Tuning a minibinder against a glutathione peroxidase

The target is a glutathione peroxidase from Bacteroidota, possibly a single domain of it.

Target sequence: MKALLLASLLSVMLSGASLYDFKVKGLDGKDIDFSAYKGKKILIVNTASKCGNTPQYADLQKLYDKYKNKLVIVGFPANNFGQQEPGTNEEIGEFCKKNYGVTFPMAEKVSVKGDDIHPLFKWLVEQSNELAKKVPTDNTKDIVYKKFLQDPVIWNFTKFLVDEKGNLVAVFHNRVNPMSEEITKYLN

Starting binder sequence: MDKKENFEMALKQFMKLVKEFKKAVDKEKKSKNGKEKKKLKKEILDILIELYQMVEDMMDFMF

Structure prediction before any mutation:
Amino acid sequence: MKALLLASLLSVMLSGASLYDFKVKGLDGKDIDFSAYKGKKILIVNTASKCGNTPQYADLQKLYDKYKNKLVIVGFPANNFGQQEPGTNEEIGEFCKKNYGVTFPMAEKVSVKGDDIHPLFKWLVEQSNELAKKVPTDNTKDIVYKKFLQDPVIWNFTKFLVDEKGNLVAVFHNRVNPMSEEITKYLN
Amino acid sequence: MDKKENFEMALKQFMKLVKEFKKAVDKEKKSKNGKEKKKLKKEILDILIELYQMVEDMMDFMF
């Protein structure tokens, strides 16, 4: 019994953090438990209500509706950039529902950059840096992508794609539209 | 929301960020600690990237 428990604890410590270990509070106060999304692709997006990119909510909703059997989208409202998410969690939730009919999970407002970065976003950035190590440097597009992966959260609507096993497989620049072939090629 | 209202808010925040940029540059220039200077240079770069994104944002609100 003691030896089995100690080996189990040691195994957990050596495996490192997993996306499925995260539980975050939703806009509605209920937990969003990432372990419930095992076997689905997960698109994680930092969001804002007063941004030039805010109309992307419409295409995020279209993407979610089209691929709902194999995709979960989780939005993370953040005020880090241009102070474009100043509202309360209640106001943010109302905005998303009223203006864009959002039905995918939305987390409570968090910090996505700097000293107060939320642990899940710190994990995503660390995984993005590991992904960057695998990007070849044979051409300009790959060099640009590699540099982007090394510091990906530069504005509102950066998108992180996690596969069915919890591995980060792609990160998309804030100007990439959710319904673009760049993203949908991962979902077909 | 009204694109004109969003543009005016973005412009106000842009001008505020320009002031923060100038403060960070001045502080980096005065610093005599190598580690502090390196941290401030990273901060300055992050502000420049954000200023660039805000220009794109304001352009979106105009069109």

Every structure and binding effect described here is computed rather than measured.

Problem: Which way does the binder mutation Asp46→Lys shift predicted affinity for the target?

Solution: Sharply downward, so the starting sequence remains the working design. Binder Asp46, on helix 2, sits near the target's Asp151. Replacing one of two neighboring negative charges with a positive one looks attractive, yet the variant has no reliable bound arrangement. The contacts do not explain why.

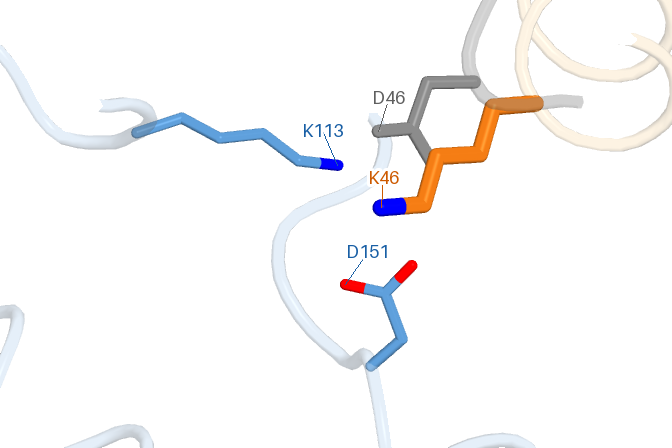
Asp46→Lys near target Lys113 and Asp151, with the old side chain in gray, the new one in orange and target residues in blue. Dashes in these pictures mark polar contacts in a single prediction; the text follows the consensus of the predictions, so the two can differ.

Problem: Is Gln53→Gly an upgrade or a downgrade?

Solution: A large predicted downgrade, and it is dropped. Binder Gln53, on helix 2, rests against the target's Trp155, and with glycine the binder's placement becomes uncertain. Glycine has no side chain to cover that ring and tends to loosen helices, either of which could contribute.

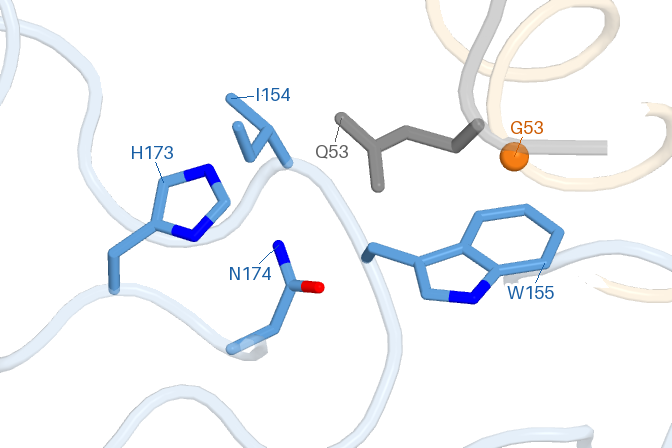
Gln53→Gly beside target Ile154 and Trp155.

Problem: Compared with the working design, does combining Glu56→Val, Asp57→Leu and Asp60→Asn improve binding?

Solution: No, predicted binding declines steeply, and none is kept. On binder helix 2, Asp57 lies against target Cys51 and Trp155 and hydrogen-bonds to Gln84 and the Gly52 backbone. Binder Asp60 touches target Gly52 and forms a salt bridge with Arg175, which binder Glu56 only grazes. The variant has no convincing fit. Removing three acidic groups probably costs important polar contacts, though the blame cannot be divided.

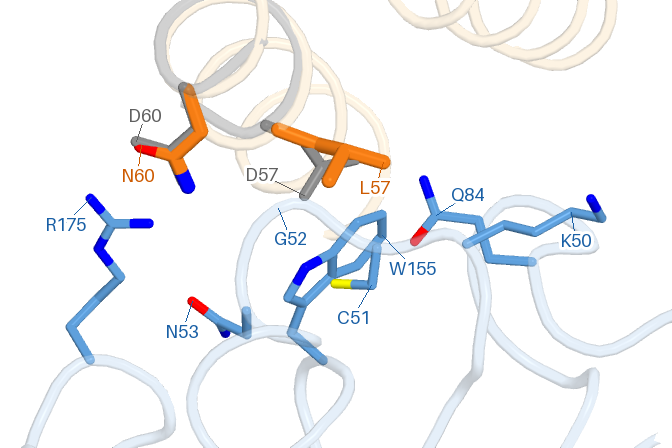
Asp57→Leu and Asp60→Asn, laid onto the earlier design's pose, near target Gly52, Gln84, Trp155 and Arg175.

Problem: Predict the direction in which Met1→Gln with Gln53→Asn shifts affinity.

Solution: Upward; predicted affinity rises, and both mutations enter the working design. Binder Asn53, one carbon shorter than glutamine, keeps the contact with target Trp155 and adds a hydrogen bond to the Ile154 backbone. At the binder's tip, Met1 brushes target Lys50, while Gln1 has no lasting partner in this round. The new hydrogen bond is a plausible cause, but neither mutation is tested alone.

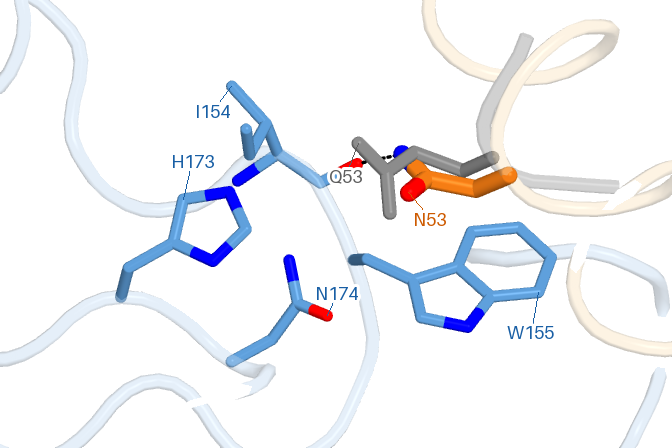
Gln53→Asn beside target Ile154 and Trp155.

Problem: Does Asp57→Ser with Phe61→Thr make an upgrade or a downgrade?

Solution: A severe predicted downgrade, so the pair is discarded. Binder Phe61, late in helix 2, covers target Cys51 and Gly52, next to the hydrogen bonds made by binder Asp57, which here include one to target Trp155. Serine and threonine may be too short to maintain these contacts, and no dependable complex emerges.

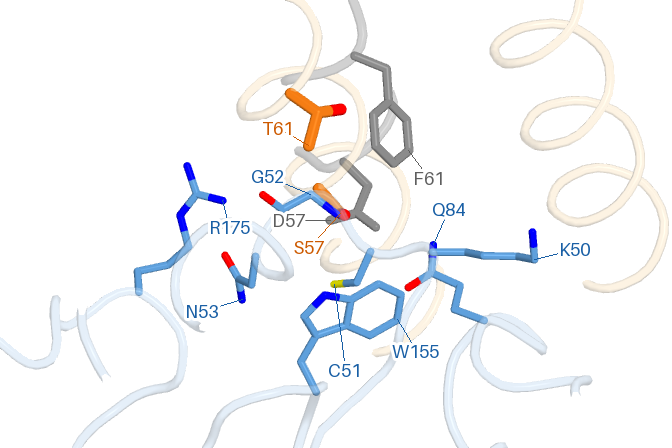
Asp57→Ser and Phe61→Thr, laid onto the earlier design's pose, near target Cys51, Gly52, Gln84 and Trp155.

Problem: Does the Met9→His version bind better than the working design?

Solution: Yes, predicted binding improves, and His9 is carried forward. On binder helix 1, Met9 leans on target Lys50. Histidine instead sits against target Gln83 and hydrogen-bonds to the backbones of Gly82 and Gln83. Loops often leave backbone groups available for bonding, so a polar ring probably suits this spot better than methionine's greasy chain.

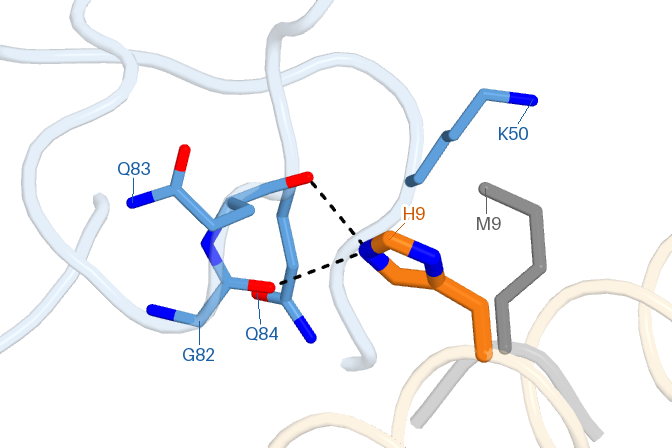
Met9→His near target Lys50, Gly82 and Gln83.

Problem: In which direction does Phe61→Val move affinity?

Solution: Downward; predicted affinity drops a long way, and Phe61 stays. Its broad ring lies over target Cys51 and Gly52, whereas valine hardly reaches Gly52. Binder His9 also loses its packing against target Gln83. This single mutation suggests that position 61 needs size or a flat surface as well as hydrophobicity.

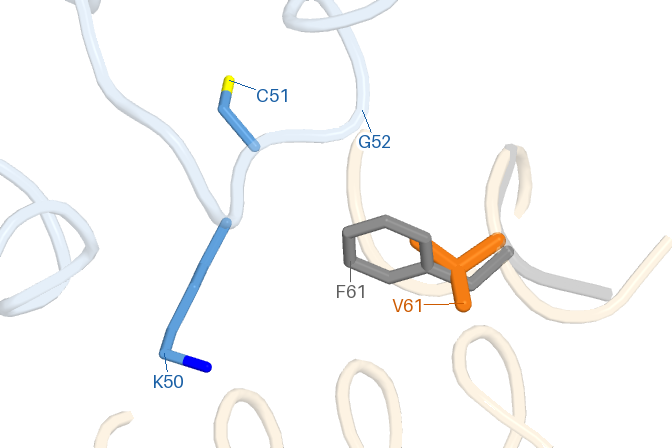
Phe61→Val beside target Lys50, Cys51 and Gly52.

Problem: Is the combination of Lys42→Ser, Asn53→Asp and Glu56→Phe an upgrade or a downgrade?

Solution: A large downgrade in the predictions, and the working design stands. On binder helix 2, Lys42 forms a salt bridge with target Asp151, and Glu56 at this stage forms one with target Arg175. Neither replacement carries a charge. Aspartate also lacks the amide that probably lets binder Asn53 donate a hydrogen bond to the target's Ile154 backbone. Any of these changes could explain why the variant finds no clear seat.

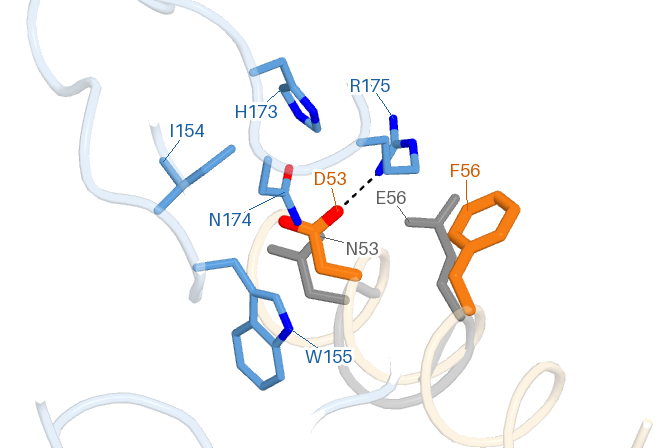
Asn53→Asp and Glu56→Phe near target Ile154, Trp155 and Arg175.

Problem: Against the working design, does Ile49→Glu improve binding?

Solution: No, modelled binding is far weaker, so Ile49 is retained. This helix 2 residue meets the target's Ile154, one hydrocarbon side chain against another. Glutamate still touches Ile154, but the hydrogen bond from binder Asn53 to that residue's backbone disappears. A charge seems poorly suited to this nonpolar contact and may disturb the next helical turn.

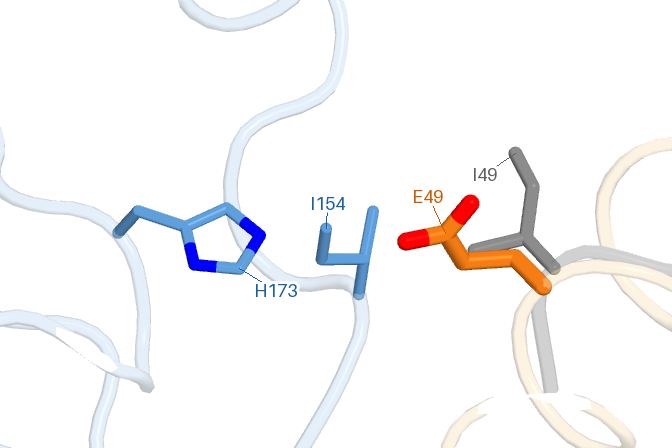
Ile49→Glu beside target Ile154 and His173.

Problem: Predict which way Glu28→Phe shifts affinity.

Solution: Neither way; predicted affinity is about the same, and Glu28 is kept. Position 28, on binder helix 1, makes no persistent contact with the target as either residue. Even a large aromatic ring presumably adds little without a partner in reach.

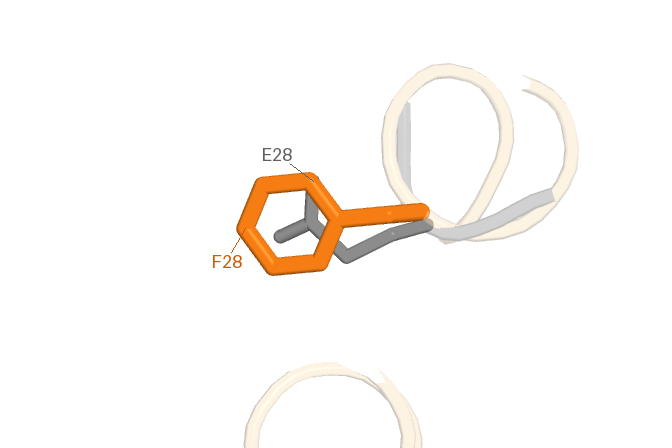
Glu28→Phe, with no target residue close enough to draw.

Problem: Is Asn6→Asp with Asn53→Gly a step up or a step down?

Solution: A predicted step down, and neither is adopted. On binder helix 1, Asp6 keeps asparagine's contact with target Lys50 and adds a salt bridge to it. Binder Gly53, however, loses the hydrogen bond to target Ile154 and only skims Trp155. Given the earlier glycine result, the loss at position 53 probably outweighs anything the new charge pair offers.

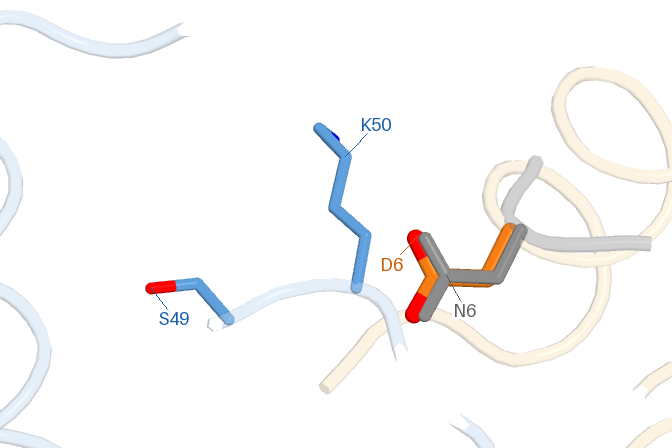
Asn6→Asp beside target Ser49 and Lys50.

Problem: Do His9→Met, Gln13→Tyr and Glu50→Ser together improve on the working design?

Solution: No, computed binding falls heavily, and all three are set aside. The original residues meet the same target loop. Binder His9 hydrogen-bonds to the backbone at Gly82 and Gln83, and binder Gln13 rests on both. From helix 2, binder Glu50 bonds to the target's Gly82 backbone while lying against Phe81 and Trp155. The variant cannot be placed with confidence. Undoing the His9 gain likely hurts, but the other effects cannot be separated.

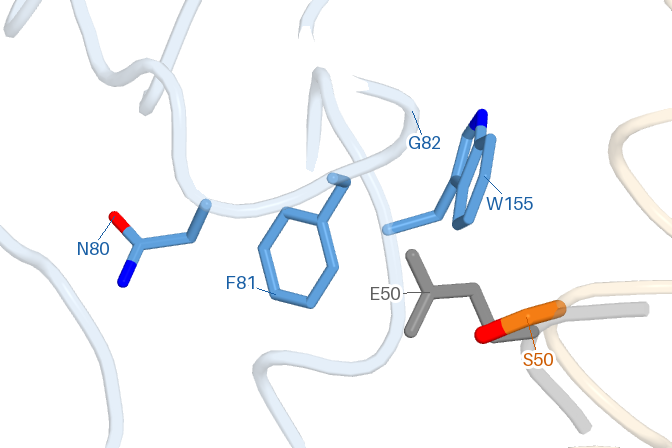
Glu50→Ser near target Phe81, Gly82 and Trp155.

Problem: Which way does affinity go with Ile47→Thr and Met54→Leu?

Solution: Neither way; predicted affinity holds roughly level, and the working design is unchanged. Both sit on binder helix 2, where position 47 has no regular target partner before or after. Met54 touches target Gly82 and Trp155, while leucine keeps only Trp155. Binder Asn53 loses its bond to target Ile154, and binder Asp57 its packing against Trp155. The contacts do not explain why these losses cost so little.

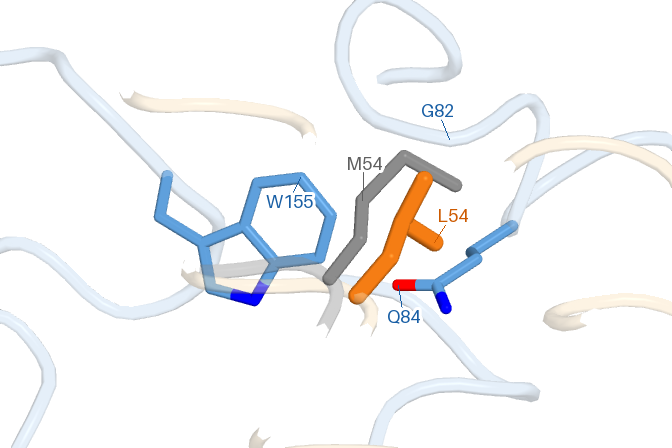
Met54→Leu near target Gly82, Gln84 and Trp155.

Problem: For binding to the target, is Gln13→Val an upgrade or a downgrade?

Solution: A predicted upgrade, and Val13 joins the working design. On binder helix 1, both glutamine and valine nestle against target Gly82 and Gln83, so no new partner accounts for the gain. Perhaps the compact valine covers this loop while giving up less freedom of movement than the long, polar glutamine.

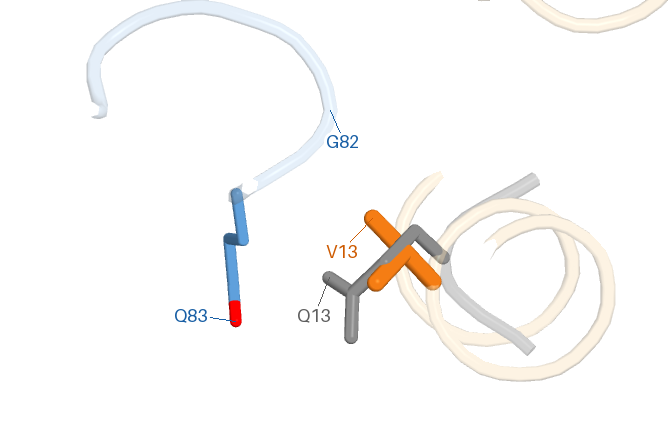
Gln13→Val beside target Gly82 and Gln83.

Problem: Does binding improve with Glu56→Trp and Asp57→Leu?

Solution: No, it is predicted to decline greatly, and the pair is rejected. Binder Glu56 now has only a glancing contact with target Arg175, but binder Asp57 still hydrogen-bonds to target Gly52 and Gln84, which a leucine side chain cannot do. No trustworthy binding mode remains. Each replacement of Asp57 has fared badly, which points to its importance, although it has always changed alongside other residues.

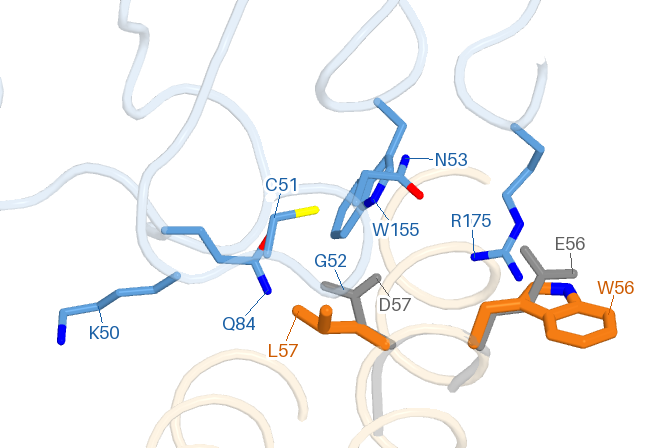
Asp57→Leu and Glu56→Trp, laid onto the earlier design's pose, near target Gly52, Gln84, Trp155 and Arg175.

Problem: Predict how Glu5→Ala, Glu43→Asp and Phe63→Gln together shift affinity.

Solution: Upward; predicted affinity rises, and all three are kept. Binder Glu5, on helix 1, lightly touches target Lys50, while alanine makes no consistent contact. Binder positions 43, on helix 2, and 63, at the tail, do not engage the target steadily in either form. These contacts leave the gain unexplained, and no single mutation can take the credit.

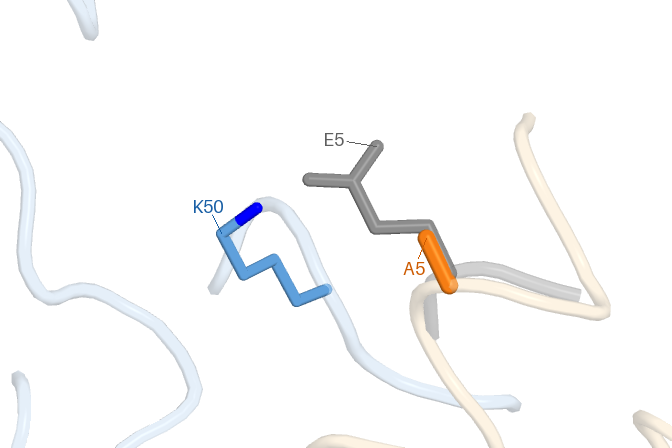
Glu5→Ala beside target Lys50.

The best design carries Met1→Gln, Glu5→Ala, Met9→His, Gln13→Val, Glu43→Asp, Gln53→Asn and Phe63→Gln. It is predicted to bind far better than the start, with a confidently modelled interface in which binder Gln1 now touches target Pro55 and hydrogen-bonds to the Cys51 backbone.

Final binder sequence: QDKKANFEHALKVFMKLVKEFKKAVDKEKKSKNGKEKKKLKKDILDILIELYNMVEDMMDFMQ

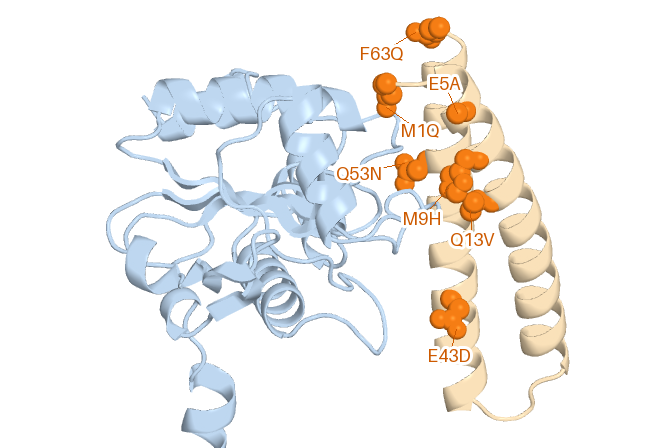
The whole final complex, with the target in pale blue, the binder in pale orange and side chains that differ from the start as orange spheres.

For this target, the predictions favor a binder that hydrogen-bonds to loop backbones while surrounding Trp155. Binder His9, Glu50, Asn53 and Asp57 supply the polar groups, with the most direct evidence for histidine at 9. Around them, the favored side chains are nonpolar: compact Val13 on target Gly82 and Gln83, Ile49 on target Ile154, and aromatic Phe61 over target Cys51 and Gly52. Binder position 54 appears to accept methionine or leucine. Salt bridges complete the interface, joining binder Lys42 to target Asp151, and binder Glu56 and Asp60 to target Arg175.

On the binder, the predictions disfavor glycine at 53, a negative charge at 49, a small side chain at 61 and combinations that remove Asp57. They also favor keeping Asp46 over lysine, despite the like charge nearby.